Reading a nanobody interface with a Dendrobium phytocyanin domain

The target is a phytocyanin domain-containing protein from Dendrobium: MAQQRLWVALLVILLLKSKPTESNHYVVGDNEGWTYGVSSWPKGKVFYHNNVLVCMYEAVFNYQAGFHNVVRVNRHEYETCQPNPNSKTYDSGHDELRLKRGMNYFICSVPGHCHDGGMNISINAL

The starting binder is a nanobody: EVQLVESGGGLVRAGGSLRLSCAASLRTVTYEILNMGWFRQDPGKEREFVAAILAADDYTSYPDSVKGRFTISKDNARNAVYLQMNNLKPEDTAVYYCAVELRRANSKRAKDYWGQGTQVTVSS

Backbone model:
């Protein structure tokens, strides 16, 4: 009785002391950025989804504007390297995209970059 | 070792033309050039994209500020990239940098390499 109530009270105190949401960035490709051959970059990493009540998690794409772009795609578009024509294309050279729970797919749609250049990544965000 | 050398800058009156050249000096045949481009920068400002061309085909990209006035071209045999600048305006005054994205033959990742820049000054 007393030990269970203490445990419950400690749990409540921990929940009430939660920190404000922080912005956390996964820099795609690390120091080399969003470039050819980045497709293996996610291997062995753990990713979390964006939750505004807990933590903000974004993928960051750094590249030379004009050399590449970023398109969020679905699984089929990712596997075929064929983005929907109506998809938003990010081309600023520094793009920050929030991670959704589950699979997130990103490609570069510049000709040849996805299919031949390995500029496609898939991220499973927990 | 990769070195990029720009040339062709100078002083020109508004409405005039200049042609910039950039040659990549590659000491070995172990590099593959993937992207080539031109960027420009005023002192104290961020670099601005001007033109890009793929090495593997003729795909080119330009911002609206230079479309129709500037043309990028390449010579893959010489590892060279060129920028033809027509109808120049005072706003085009900047240091112009050539950049290449290239990959070693034994690597999947590419890196960007930059020249030292060439001054273009457009007078009224």
């Amino acid at each position: 009785m007393a030990q269970q109530r203490l445990w419950v009270a400690l749990l409540v105190i921990l929940l009430l002391k939660s920190k404000p949401t922080e912005s956390n960035h996964y820099v795609v490709g690390d120091n080399e950025g969003w470039t050819y051959g980045v497709s293996s970059w996610p291997k062995g990493k753990v990713f979390y989804h964006n939750n505004v009540l807990v933590c903000m998690y974004e993928a960051v794409f750094n590249y030379q504007a004009g050399f590449h772009n970023v398109v969020r795609v679905n699984r089929h578009e990712y596997e075929t390297c064929q983005p929907n024509p109506n998809s938003k294309t990010y081309d600023s050279g520094h793009d920050e995209l929030r991670l959704k729970r589950g699979m997130n797919y990103f490609i570069c749609s510049v000709p040849g970059h996805c299919h031949d250049g390995g500029m496609n990544i898939s991220i499973n965000a927990l | 070792e990769v070195q990029l050398v720009e040339s062709g800058g100078g002083l020109v009156r508004a409405g005039g033309s200049l042609r910039l050249s950039c040659a990549a000096s590659l000491r070995t045949v172990t590099y593959e050039i993937l992207n080539m481009g031109w960027f420009r920068q005023d002192p104290g400002k961020e670099r601005e994209f001007v033109a890009a061309i793929l090495a593997a085909d003729d795909y080119t990209s330009y911002p609206d500020s230079v479309k129709g006035r500037f043309t990028i071209s390449k010579d893959n045999a010489r590892n060279a990239v060129y920028l033809q600048m027509n109808n120049l305006k005072p706003e085009d005054t900047a240091v112009y940098y050539c950049a290449v994205e290239l990959r070693r033959a034994n690597s999947k990742r590419a890196k960007d390499y930059w020249g030292q820049g060439t001054q273009v000054t457009v007078s009224s």

The site consists of the target's loop residues Glu32, Thr35, Tyr36, Gln64 to His68 and Val110 to Gly112, plus helical His113. Numbering runs sequentially along each chain and follows no antibody scheme. Every structure and binding change here is computed, and none is measured. Each candidate mutates the current lead, initially the starting nanobody. Mutations always belong to the binder, and the residues they touch belong to the target.

1. What verdict would you give Gly37Tyr, Ser61Arg and Ala110Ser? Gly37 grazes Phe67, Ser61 grazes Gly66, and Ala110 rests on Tyr36. Neutral: predicted binding is about flat, and the lead stays. Tyr37 packs on Phe67, Arg61 hydrogen-bonds to the Gly66 backbone, and Ser110 keeps Tyr36. However, the pose shifts and the binder's Leu34, Asn35 and Phe49 lose contacts, perhaps cancelling the gains.

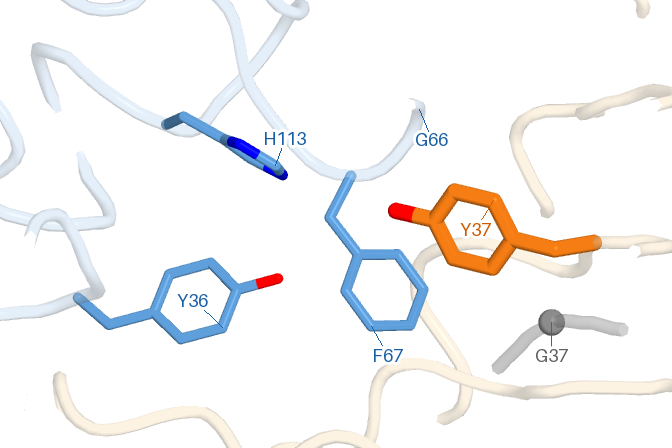
Gly37Tyr near the target's Tyr36, Gly66, Phe67 and His113, with the old residue gray, the new orange and the target blue. Each close-up shows one of several predicted models, with close polar atoms joined by dashes; the text follows the consensus of the predictions, so the two can differ.

2. Does binding go up, down or stay flat with Tyr59Asn, Arg109Lys and Asp112Thr? Tyr59 covers Val110 and Pro111, Arg109 forms a salt bridge with Glu32, and Asp112 hydrogen-bonds to Gln64. Down, in the prediction, so the lead holds. No reliable pose emerges. Losing an aromatic ring over nonpolar residues is one possible cause.

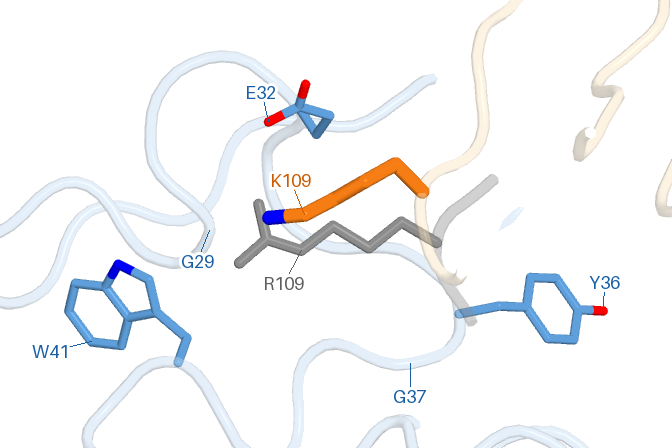
Arg109Lys beside the target's Glu32, Tyr36 and Trp41.

3. Should you worry about Tyr59Phe with Arg103His? Tyr59 lies against Val110 and Pro111, while Arg103 brushes Tyr36. Yes, binding is predicted to worsen, and the pair is dropped. Its placement is uncertain, and the old contacts do not explain the loss, since phenylalanine keeps the ring.

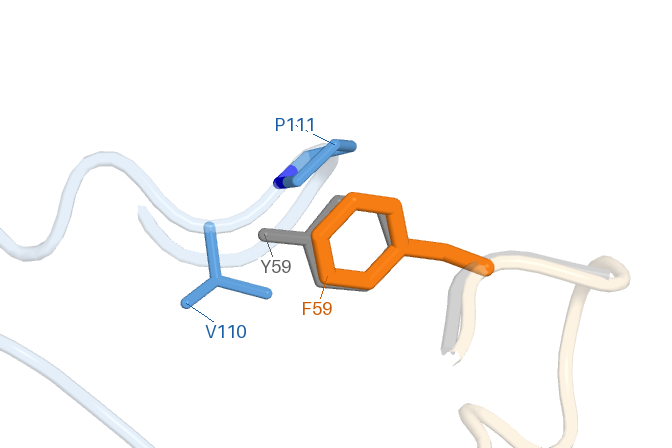
Tyr59Phe, overlaid on the lead's pose, by the target's Val110 and Pro111.

4. Are Glu101Thr, Arg103Val and Ala110Asn together enhancing, neutral or detrimental? Glu101 hydrogen-bonds to Thr35 and His68 and packs on Tyr36, Phe67 and His68. Arg103 skims Tyr36, and Ala110 sits against it. Strongly detrimental to predicted affinity, leaving the lead unchanged. There is no dependable pose. Threonine may be too short to reach glutamate's partners, though the other mutations could contribute.

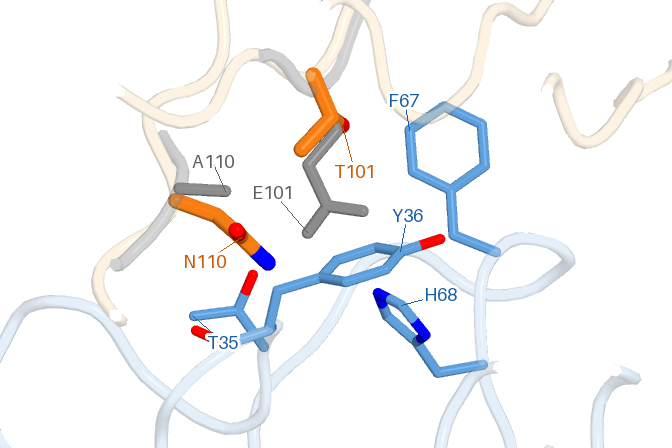
Glu101Thr and Ala110Asn, overlaid on the lead's pose, with the target's Thr35, Tyr36, Phe67 and His68.

5. True or false: Ala110Phe with Lys111Arg weakens binding? Ala110 packs on Tyr36, and Lys111 has no steady partner. True, predicted binding is much weaker, and neither is kept. The complex cannot be placed with confidence. Binder position 110 may have room for serine but not a ring.

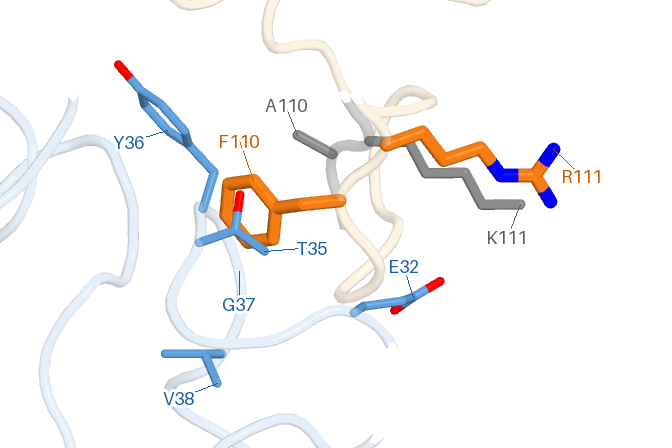
Ala110Phe and Lys111Arg, overlaid on the lead's pose, near the target's Glu32, Thr35 and Tyr36.

6. How would you judge Ala52Asp with Ala99Phe? Ala52 packs on Phe67, which Ala99 only just reaches. Very unfavourable: predicted binding falls steeply, so the lead remains. No clear pose forms. A charge against the target's ring, extra bulk beside it, or both may be responsible.

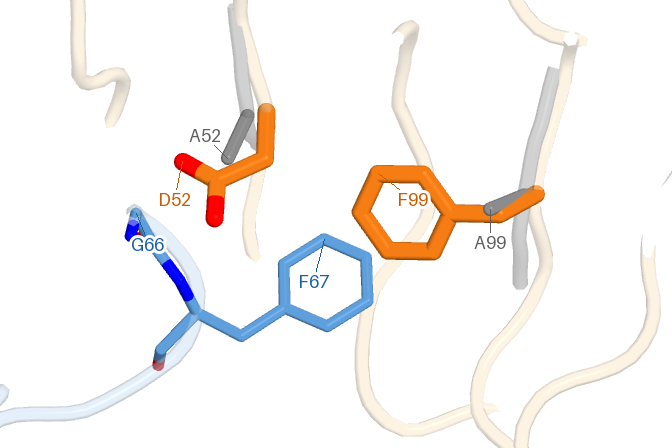
Ala52Asp and Ala99Phe, overlaid on the lead's pose, around the target's Gly66 and Phe67.

7. Up, down or flat for Ala99Pro with Lys108Pro? Ala99 grazes Phe67, and Lys108 brushes Tyr36 and Gly37. Down, by the prediction, and the candidate is discarded. Its pose is unresolved. Proline restricts the backbone and might distort CDR3, the binding loop that carries both positions.

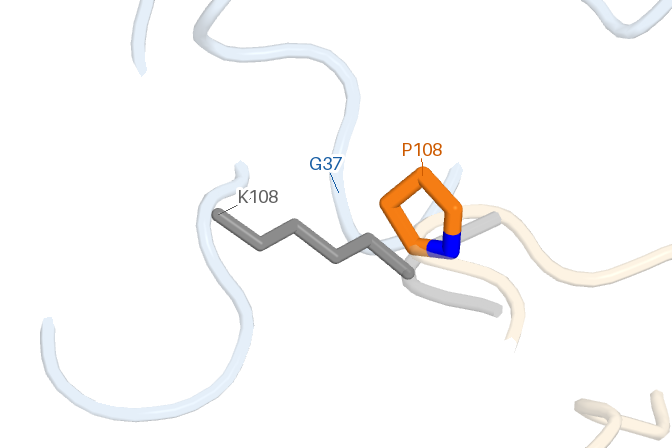
Lys108Pro near the target's Gly37.

8. Is there cause for concern in Ala52Tyr with Tyr59Ile? Ala52 meets Phe67, and Tyr59 meets Val110 and Pro111. Yes, predicted binding is far worse, and the lead stands. The model settles on no trustworthy arrangement. Tyrosine may crowd Phe67, while isoleucine may replace a flat ring poorly.

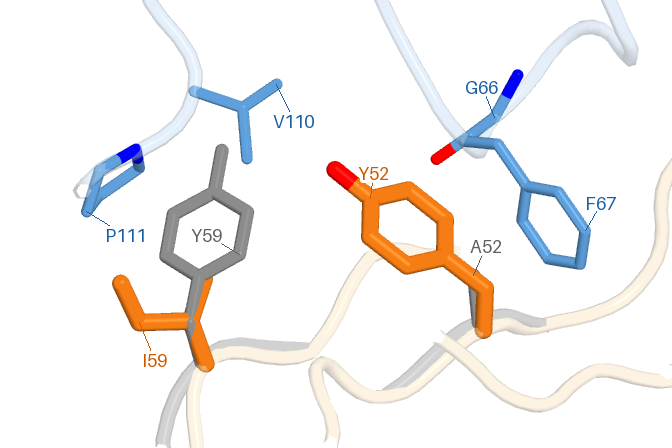
Ala52Tyr and Tyr59Ile, overlaid on the lead's pose, with the target's Phe67, Val110 and Pro111.

9. How would you classify Leu34Ile, Ala56Val and Lys108Gly? Leu34 packs on Tyr36, Ala56 has no lasting contact, and Lys108 skims Tyr36 and Gly37. Enhancing, in the prediction, and this becomes the current lead. Ile34 keeps Tyr36, Gly108 grazes it, and Val56 stays free. Elsewhere, the binder's Asn35 gains a hydrogen bond to the Phe67 backbone, and Arg103 packs on Tyr36 as Glu101 leaves it. The loops may seat better, but no single mutation can take credit.

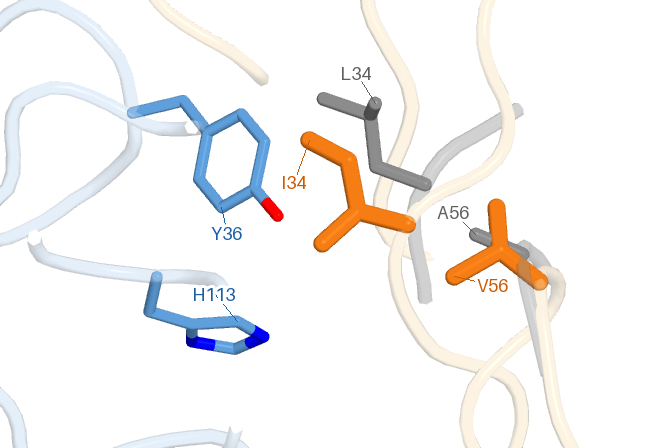
Leu34Ile and Ala56Val with the target's Tyr36 and His113.

10. True or false: Ile34Gln, Asn35Trp and Arg103Val make a weaker binder? Ile34 and Arg103 pack on Tyr36, while Asn35 touches Phe67 and bonds to its backbone. True, far weaker as modelled, so the lead is retained. No convincing pose remains. Bulky tryptophan probably cannot reproduce asparagine's hydrogen bond, and glutamine may suit Tyr36 less than isoleucine does.

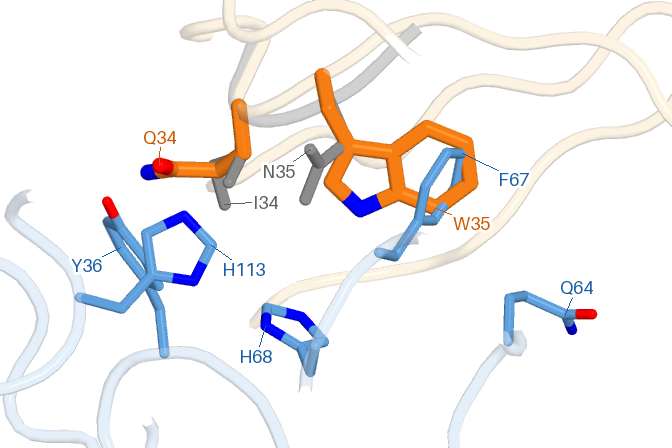
Asn35Trp and Ile34Gln, overlaid on the lead's pose, near the target's Tyr36, Phe67 and His68.

11. What is your verdict on Glu32Met with Ala99Ile? The binder's Glu32 lightly touches Tyr36, and Ala99 lightly touches Phe67. Very unfavourable: computed binding drops sharply, and both are set aside. The pose is uncertain. Every replacement of Ala99 so far accompanies a loss, suggesting tight space, although none is tested alone.

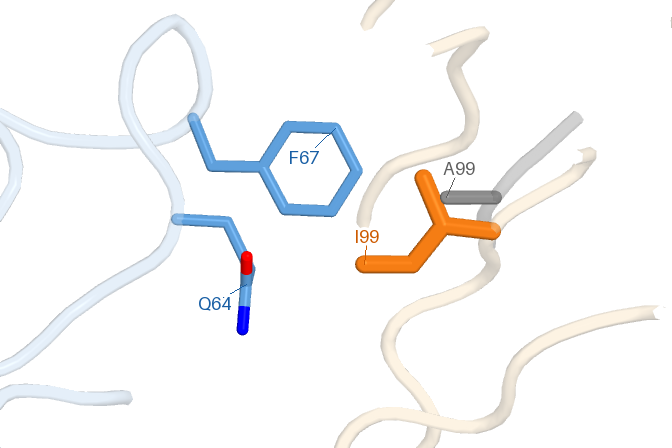
Ala99Ile beside the target's Gln64 and Phe67.

12. Which way does binding move with Leu54Asp and Val100Ala? Leu54 packs on Val110 and His113, and Val100 has no steady contact. Down, the model predicts, so the lead is unchanged. Asp54 only skims Pro111 and His113, while Ala100 grazes Phe67. A carboxylate may suit this largely nonpolar patch poorly, or shrinking Val100 may unsettle CDR3.

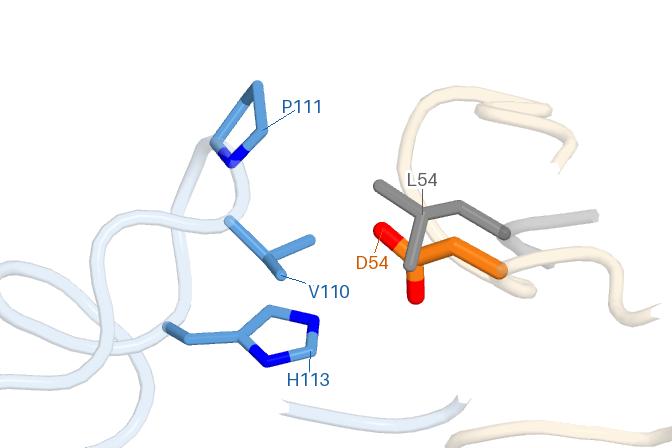
Leu54Asp by the target's Val110, Pro111 and His113.

13. Should Val56Ile, Arg103Leu and Arg109Lys worry you? Val56 lacks a steady partner, and Arg103 packs on Tyr36. In this lead, Arg109 pairs with Glu32, packs on Gly29 and Thr35, and hydrogen-bonds to the backbones of Gly29 and Gly37. No, predicted binding barely shifts, and the lead stays. Ile56 remains free, Leu103 keeps Tyr36, and the binder's Ala52 gains Gly66. Lys109 retains only Glu32, suggesting that the salt bridge matters more than the backbone bonds.

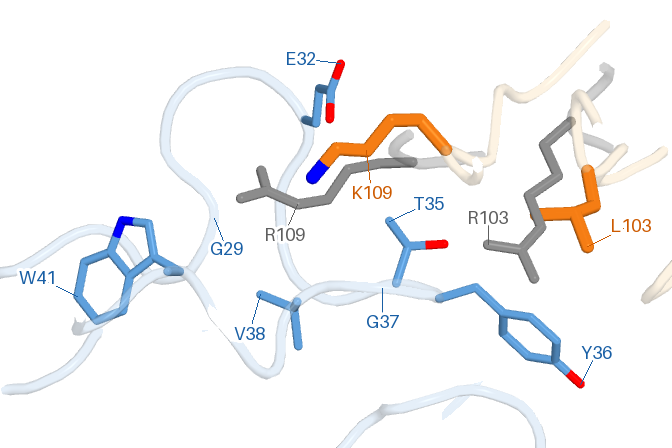
Arg109Lys and Arg103Leu among the target's Gly29, Glu32, Thr35, Tyr36 and Gly37.

14. Would you call Leu54Ala with Asp112Ile enhancing, neutral or detrimental? Leu54 rests on Val110 and His113, and Asp112 hydrogen-bonds to Gln64. Enhancing for predicted affinity, making this the current lead. Ile112 trades the hydrogen bond for packing on both Gln64 and Phe67. Ala54 hardly reaches Val110, but the binder's Val56 now meets Pro111 and Ala99 packs on Phe67. Better nonpolar cover may explain the gain, though the two mutations cannot be separated.

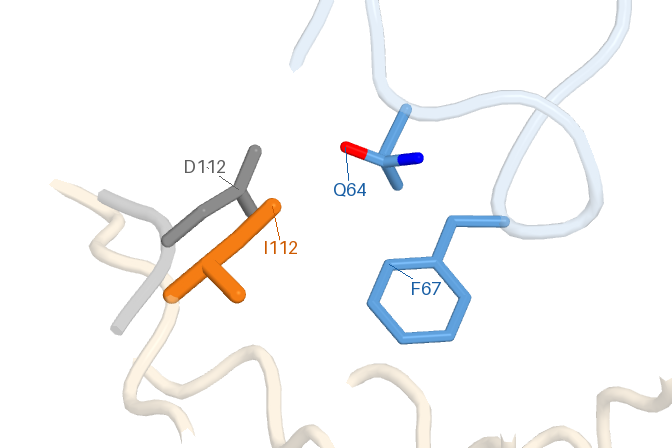
Asp112Ile with the target's Gln64 and Phe67.

15. True or false: Arg103Leu with Arg109Lys weakens this lead? Arg103 packs on Tyr36, and Arg109 now contacts only Glu32, through packing and a salt bridge. False, predicted binding strengthens, and the candidate takes the lead. Both new residues keep those contacts, while the binder's Glu32 loses its packing on Tyr36, so contacts alone do not explain the gain. The contrast with candidate 13 could reflect the changed background or the absence of Val56Ile.

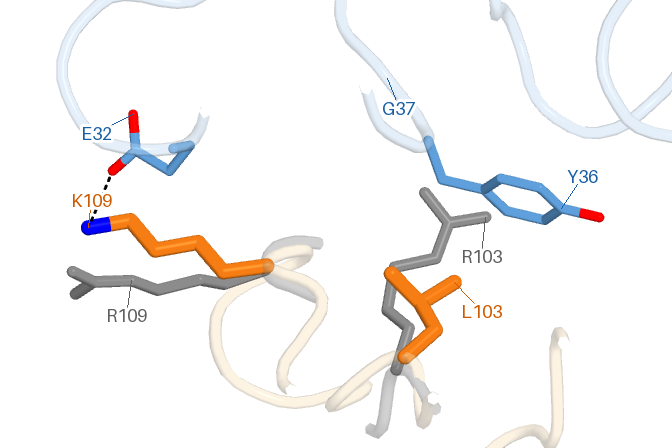
Arg109Lys and Arg103Leu near the target's Glu32, Tyr36 and Gly37.

Candidate 15 is the best overall, carrying Leu34Ile, Leu54Ala, Ala56Val, Arg103Leu, Lys108Gly, Arg109Lys and Asp112Ile. It is predicted to bind far better than the start, with moderate confidence in the interface: EVQLVESGGGLVRAGGSLRLSCAASLRTVTYEIINMGWFRQDPGKEREFVAAIAAVDDYTSYPDSVKGRFTISKDNARNAVYLQMNNLKPEDTAVYYCAVELLRANSGKAKIYWGQGTQVTVSS

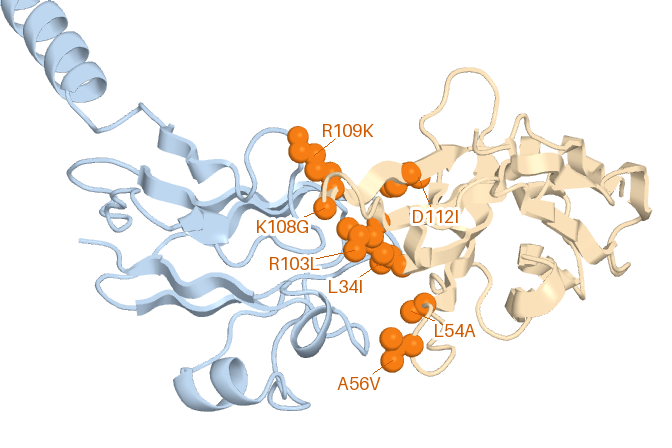
The final complex, with the target pale blue, the binder pale orange and the changed side chains as orange spheres.

The predictions favour close, mostly nonpolar packing around the target's Phe67, supplied by the binder's Phe39, Ile112 and small alanines at 52 and 99. The binder's Ile34 and Leu103 cover the target's Tyr36, while Val56 and aromatic Tyr59 cover the patch around its Pro111. Framework Phe49 meets the target's Ala65 and Gly66, and Trp114 meets its Gln64.

The favoured polar anchors on the binder are Asn35 for the Phe67 backbone, Glu101 for Thr35 and His68, and a positive side chain at 109 for the target's Glu32. The predictions argue against enlarging binder positions 35, 52 and 99, going beyond serine at 110, placing aspartate at 52 or 54, adding prolines to CDR3, or replacing Tyr59 or Glu101. Because every candidate combines mutations, each of these preferences remains an inference.